Interviewer: The target is a SEL1-like repeat protein from Alphaproteobacteria, or possibly one domain of it: MKCLSICVGVLLTAAASPSLHAQSSGGLIRMPGDECRNIPYPLDASVVLSAEQEKALRCWFDSGSNDAGIRLVQSYMAEKPIDYPKAVAVLSVLVRESVPISGSLASKSLSVRPVSSTRIGFGDSISPAVERQRSPLAERILAQLYMAGRGVDKNPAAALKWIKRAEKGDDQVARELHQEWLAKGLVEK

The starting design is a 63-residue minibinder: MSEEAKKYYKEMEEYLKENKPSLYPLFKNSKGSIDAFFLLVFIAEELGIDAETFKELIDYQFQ

The two are predicted to dock like this:
Amino acid sequence: MKCLSICVGVLLTAAASPSLHAQSSGGLIRMPGDECRNIPYPLDASVVLSAEQEKALRCWFDSGSNDAGIRLVQSYMAEKPIDYPKAVAVLSVLVRESVPISGSLASKSLSVRPVSSTRIGFGDSISPAVERQRSPLAERILAQLYMAGRGVDKNPAAALKWIKRAEKGDDQVARELHQEWLAKGLVEK
Amino acid sequence: MSEEAKKYYKEMEEYLKENKPSLYPLFKNSKGSIDAFFLLVFIAEELGIDAETFKELIDYQFQ
């Protein structure tokens, strides 16, 4: 059967031994029946997170919270040495568009939209069930990591891709960085 | 902050004023903001700041 058959097969494998699969960047799979729903969001603005706060933010991040993801990245990048692998893993999710609103590039709200037949593309341009809107901040940070080769292999072409996307999302810092890179000959165009 | 941390903080301010003047106000006036945090991190990595000094700068910026 559709997602349940596939998810049951994956879940049975993961449930037998919860290993590194749920923590790998390529294994960011949200398990059906996730028990994060009643975990309070940590309201303090701490950069350094307790184990409890990190667990809570991870659950909210896995449920689609961009704020939780950014706070996780902030915590990983406040470490010394910086935990670049964990930061990149979270950033890679934050820059994905899981279900884009194709007719609304300027949509700012990550909202639980009512899923209706009208909202699912009948005559409206709105894409169905948008859970996560891409983060221009995350795109900018990822671009800077690619330019520096930190947590990823240095790749100015990838840095250009991500900095341009952040700039399209009205990130002023990304615009300044993009112009700097052009002026220094670090990227084409 | 230690004298070494004060020296690096001044270097970070001068770097921004010289190289990214439109971003200097963000670093100075939005202390504790998420954008100021990431500016601090990337400049600190550029300057090669040691772990102890980096921690002092984070604590100063985000107390």
């Amino acid at each position: 059967m559709k997602c349940l058959s596939i998810c049951v097969g994956v879940l049975l494998t993961a449930a037998a031994s919860p290993s590194l699969h749920a923590q790998s960047s390529g294994g960011l799979i949200r398990m059906p029946g996730d028990e994060c729903r009643n975990i309070p969001y940590p309201l303090d603005a701490s950069v350094v997170l307790s184990a409890e706060q990190e667990k809570a933010l991870r659950c909210w991040f896995d449920s689609g919270s961009n704020d939780a993801g950014i706070r996780l990245v902030q915590s990983y990048m406040a470490e010394k040495p910086i935990d670049y692998p964990k930061a990149v893993a979270v950033l890679s999710v934050l820059v994905r568009e899981s279900v884009p609103i194709s007719g609304s590039l300027a949509s700012k709200s990550l909202s639980v939209r009512p899923v209706s037949s009208t909202r699912i593309g009948f005559g409206d341009s709105i894409s169905p069930a948008v859970e996560r809107q891409r983060s221009p901040l995350a795109e900018r940070i990822l671009a800077q990591l690619y330019m520096a080769g930190r947590g990823v292999d240095k790749n100015p072409a990838a840095a250009l891709k991500w900095i341009k996307r952040a700039e399209k999302g009205d990130d002023q810092v990304a615009r300044e960085l993009h112009q700097e890179w052009l002026a220094k000959g670090l990227v084409e165009k | 902050m230690s004298e070494e941390a004060k020296k690096y903080y001044k270097e970070m301010e001068e770097y921004l004023k010289e190289n990214k003047p439109s971003l200097y106000p963000l670093f100075k006036n939005s202390k504790g903001s998420i954008d100021a945090f990431f500016l601090l991190v990337f400049i600190a990595e550029e300057l090669g700041i040691d772990a102890e000094t980096f921690k002092e700068l984070i604590d100063y910026q985000f107390q």

Where do they meet?

Designer: Every structure and binding outcome here comes from prediction, with nothing measured. The binder's helix 3 lays Ile34, Phe37, Phe38 and Phe42 on a largely hydrophobic target patch that includes Ile70, Met77, Leu137 and Ile141. Around it, the binder's Asp35 pairs with target Arg140, and its Glu45 with target Lys80 and Arg150. Helix 2 lies by target Glu176, and helix 4 by the loop carrying Lys80.

Interviewer: What does F37L do in the binder's helix 3?

Designer: That mutant is expected to be a far weaker binder. Phe37 rests against target Val47, Gln74, Met77 and Ala78, while leucine reaches only Val47 and Gln74. The site seems to need the breadth of the ring.

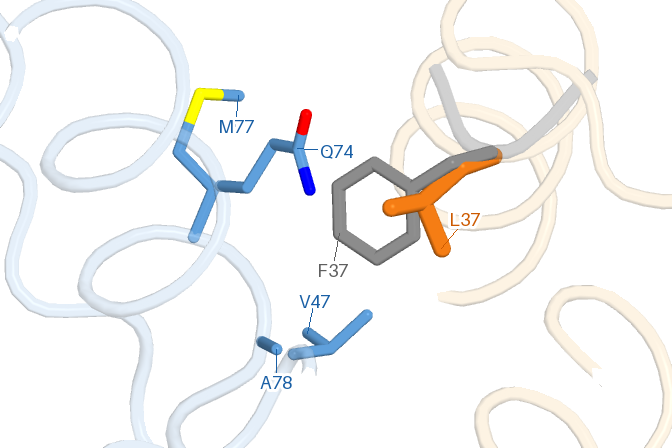
F37L, with the old side chain gray, the new one orange, and target Val47, Gln74, Met77 and Ala78 blue. Only one of the repeated predictions is pictured each time, with dashes for its possible hydrogen bonds; some don't hold up in repeat predictions, and the text doesn't count them.

Interviewer: And F37M/F38M/D50N/A51V?

Designer: A much weaker binder is expected, with no reliable placement on the target. Flexible methionines replace the rings lying against target Gln74 and Met77. That is a plausible cause, though the mutations around the start of helix 4 may contribute.

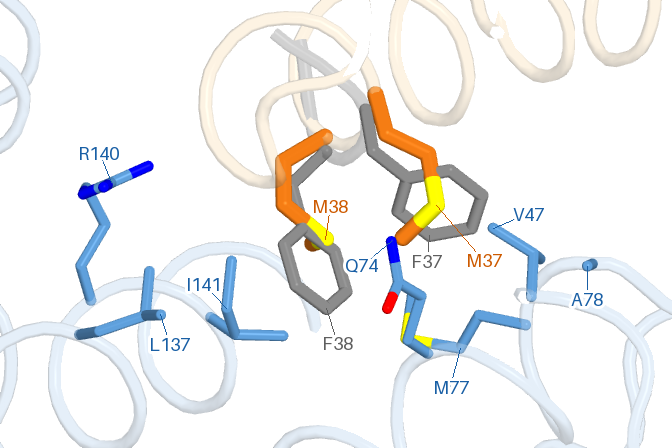
F37M/F38M overlaid on the earlier pose, near target Gln74, Met77 and Ile141.

Interviewer: What about F37L/F42L/E45S/F54D?

Designer: This too is expected to bind far more weakly, and its position is uncertain. Besides repeating F37L, it removes the Phe42 ring from target Ile141 and Leu145, the Glu45 charge from target Arg150, and the Phe54 ring from target Ala78. Their separate costs are unknown.

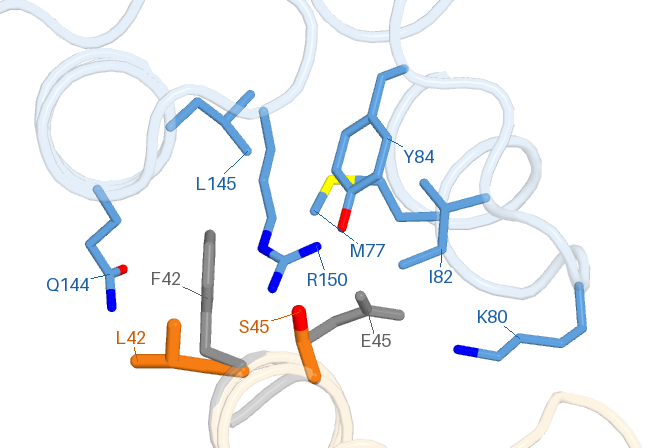
F42L/E45S overlaid on the earlier pose, near target Met77, Leu145 and Arg150.

Interviewer: How does I34Y fare, early in helix 3?

Designer: It is expected to be a stronger binder and becomes the running best. Tyrosine keeps isoleucine's contacts with target Ile70, Gln74 and Leu137, adds Arg71, and hydrogen bonds to Asp67. A ring with a polar tip appears to suit this border between greasy and charged surface.

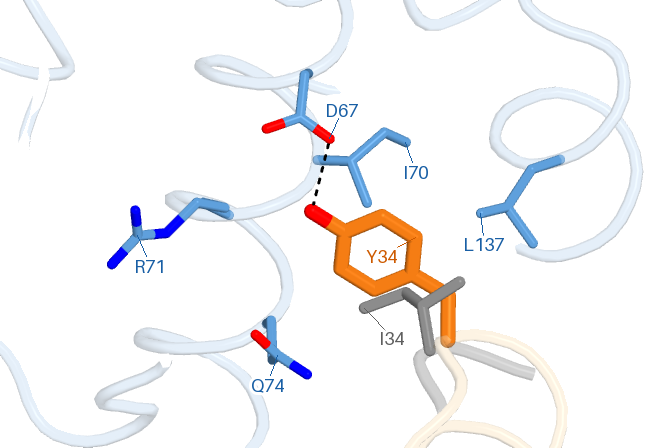
I34Y among target Asp67, Ile70, Arg71, Gln74 and Leu137.

Interviewer: And another tyrosine, F38Y?

Designer: Here the expectation is a far weaker binder. The ring still touches target Val73, Met77, Leu137 and Ile141, and gains a hydrogen bond to the backbone of Gln74. Those contacts don't explain the drop, but burying a hydroxyl may cost more than the bond repays.

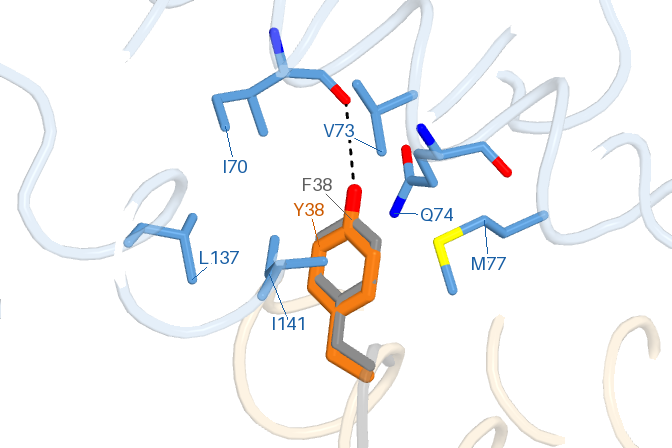
F38Y beside target Val73, Gln74, Met77 and Ile141.

Interviewer: What happens with F54R in helix 4?

Designer: The mutant is expected to be a stronger binder, so F54R joins I34Y in the running best. Phenylalanine leans on target Ala78 and Lys80, whereas arginine hydrogen bonds to the backbone of Glu79 and lies against Ile82. Target Lys80 also switches its salt bridge from binder Glu45 to Glu52, so the gain may reflect a better fit along the whole loop.

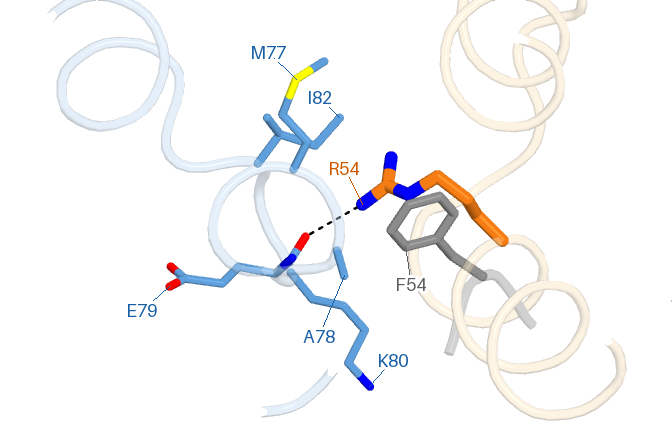
F54R beside target Ala78, Glu79, Lys80 and Ile82.

Interviewer: And E52D, in the same helix?

Designer: Predicted binding is about the same, and Glu52 stays. Either acid forms the salt bridge with target Lys80, suggesting that the exact length matters little.

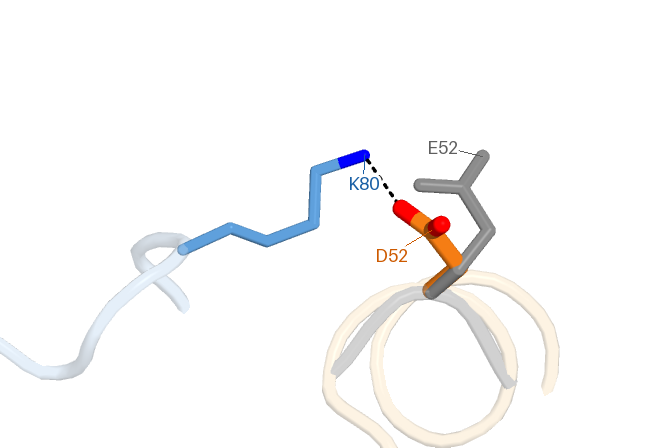
E52D beside target Lys80.

Interviewer: What about nearby K55Q?

Designer: A comparable binder is expected, so the running best stands. Lysine rests on target Lys80, while glutamine only grazes Val48, Ala78 and Lys80. Binder Glu52 now settles against Lys80, perhaps compensating.

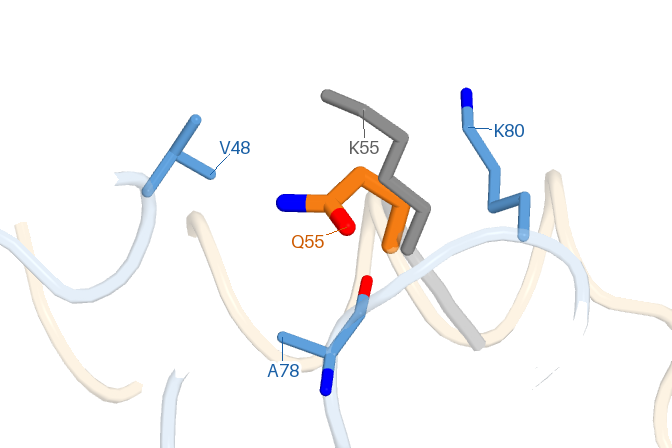
K55Q near target Val48, Ala78 and Lys80.

Interviewer: How does L23Y/D35E/F38K/E45R do?

Designer: It is expected to be a much weaker binder, and no convincing complex emerges. In the old arrangement, Lys38 would bring a charge into the hydrophobic patch, and Arg45 would face the like charge of target Arg150. Either could hurt, but no mutation is isolated here.

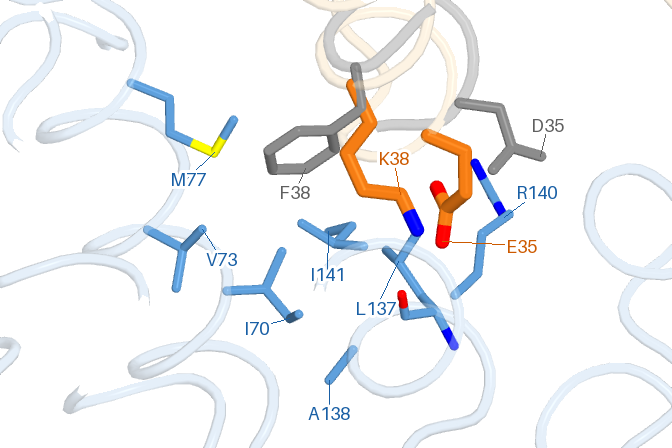
D35E/F38K overlaid on the earlier pose, near target Met77, Arg140 and Ile141.

Interviewer: And S22G, in helix 2?

Designer: Expected binding hardly changes, and the mutant is set aside. Glycine gives up serine's hydrogen bond to target Glu176, so that bond at the rim is probably worth little.

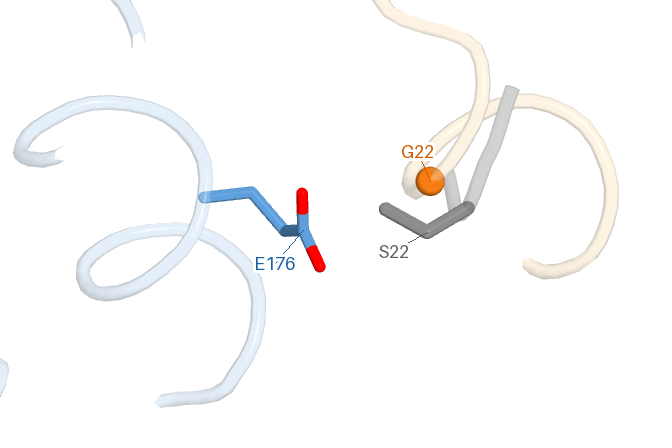
S22G beside target Glu176.

Interviewer: What about S22G/L23E/F38V/L39Y?

Designer: That is expected to be a far weaker binder, with no dependable docking. Valine would leave much of the space around Phe38 empty, and Glu23 would put an acid where leucine touches target Val173 and Glu176. Both are suspects, as is the bulkier Tyr39.

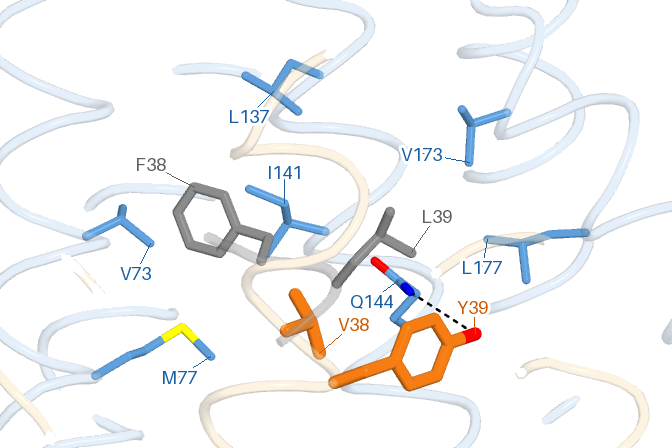
F38V/L39Y near target Met77, Ile141 and Val173.

Interviewer: And S22G/L39I/K55Q/F62M?

Designer: This combination is expected to be a stronger binder, and all of it enters the running best. Ile39 in helix 3 sits against target Val173, and Met62 in helix 4 against target Val47, where their predecessors make only glancing contact. Binder Leu23 and Leu26 also pick up target Leu177 and Gln172, respectively. Since S22G and K55Q are each neutral alone, the added packing is a plausible explanation, though no single mutation can take the credit.

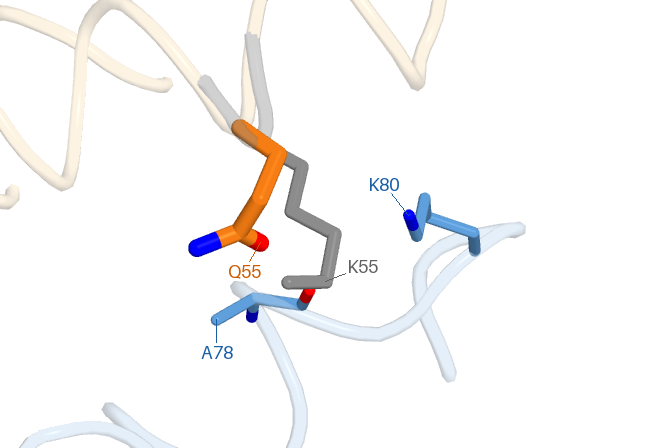
K55Q beside target Ala78 and Lys80.

Interviewer: What comes of G22A/Y34W/F37L/F42G?

Designer: A much weaker binder is expected, and it finds no clear seat on the target. Glycine removes the side chain covering target Met77, Ile141, Gln144 and Leu145, and may loosen helix 3. Tryptophan lacks tyrosine's hydroxyl for target Asp67, and F37L is already costly alone in the starting design, so several causes are possible.

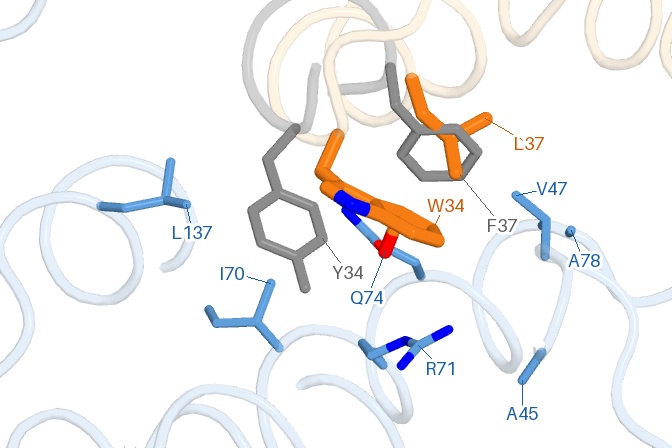
Y34W/F37L near target Val47, Ile70, Arg71 and Gln74.

Interviewer: How about E45D, in helix 3?

Designer: It is expected to bind about equally well, and Glu45 remains. Aspartate loses the hydrogen bond to target Tyr84 and the contact with Ile82, but keeps the salt bridge to Arg150. The charge pair may be what counts most.

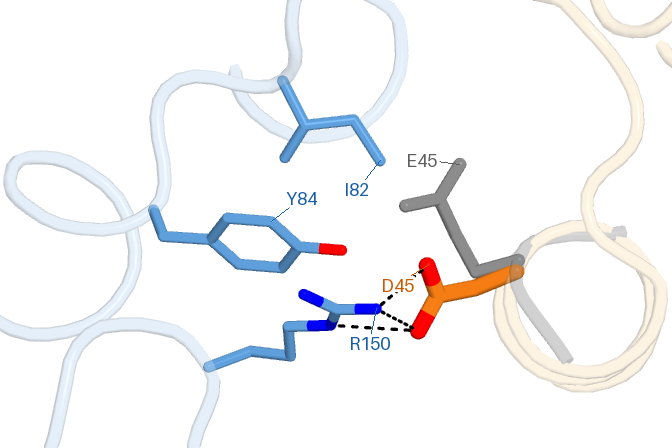
E45D near target Ile82, Tyr84 and Arg150.

Interviewer: And F38R?

Designer: The mutant is expected to be a far weaker binder. Phe38 nestles among target Ile70, Val73, Gln74, Met77 and Ile141, but with arginine the binder docks differently, and that residue touches target Pro32. Presumably the hydrophobic patch cannot accommodate the charge.

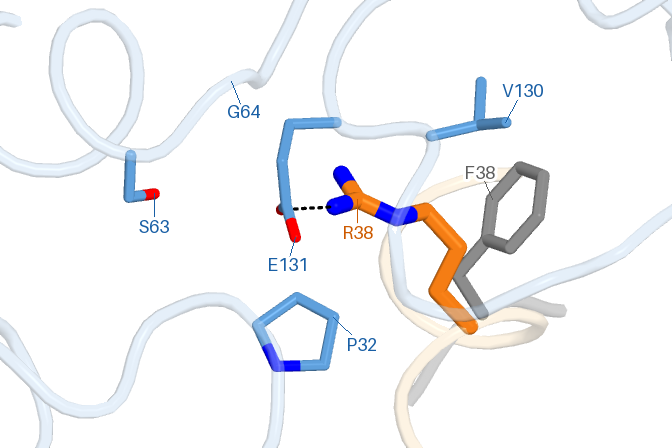
F38R with the old binder overlaid on the new pose, near target Pro32, Ser63 and Val130.

Interviewer: What does R54A do?

Designer: It is expected to give a weaker binder, so Arg54 stays. Alanine reaches neither the backbone of target Glu79 nor Ile82. Binder Glu52 also loses target Lys80, and binder Ile58 loses target Ala78, suggesting that arginine helps hold helix 4 against the target.

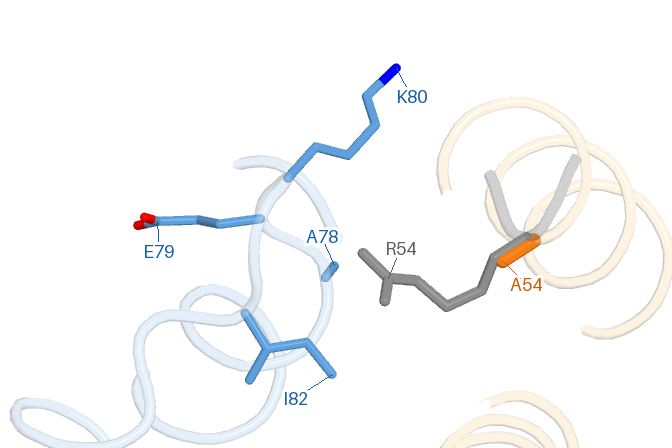
R54A near target Ala78, Glu79, Lys80 and Ile82.

Interviewer: And Y34H?

Designer: Predicted binding is similar, and Tyr34 is retained. Histidine loses the packing against target Asp67 and Arg71, but hydrogen bonds to Asp67 and Gln74 and still touches Ile70 and Leu137. Either polar ring seems to serve.

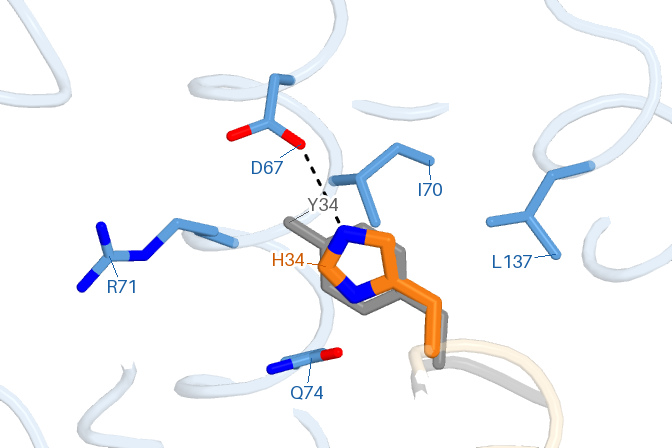
Y34H among target Asp67, Ile70, Arg71, Gln74 and Leu137.

Interviewer: Which design is best overall?

Designer: The one carrying S22G/I34Y/L39I/F54R/K55Q/F62M, which is expected to be a far stronger binder than the starting design: MSEEAKKYYKEMEEYLKENKPGLYPLFKNSKGSYDAFFILVFIAEELGIDAETRQELIDYQMQ

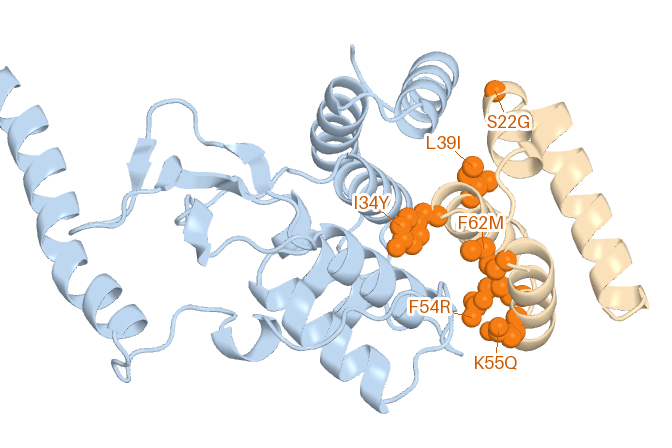
The final complex, with the target pale blue, the binder pale orange and side chains that differ from the start as orange spheres.

Interviewer: So what does this target want from a binder?

Designer: The predictions favor an aromatic core on helix 3, with Phe37, Phe38 and Phe42 around target Met77, although Phe42 is never changed alone. Beside it, they favor tyrosine or histidine at 34 to reach target Asp67, and arginine at 54 for the backbone of target Glu79. Either acid serves at 45 and 52, facing target Arg150 and Lys80. Hydrophobic packing from Ile39 and Met62 may help, on the evidence of a combined mutant.

They disfavor shrinking Phe37 to leucine, putting a hydroxyl or positive charge at 38, and trimming Arg54 to alanine. Every mutant that replaces a core phenylalanine is expected to bind far more weakly, so the predicted room for improvement lies around that core.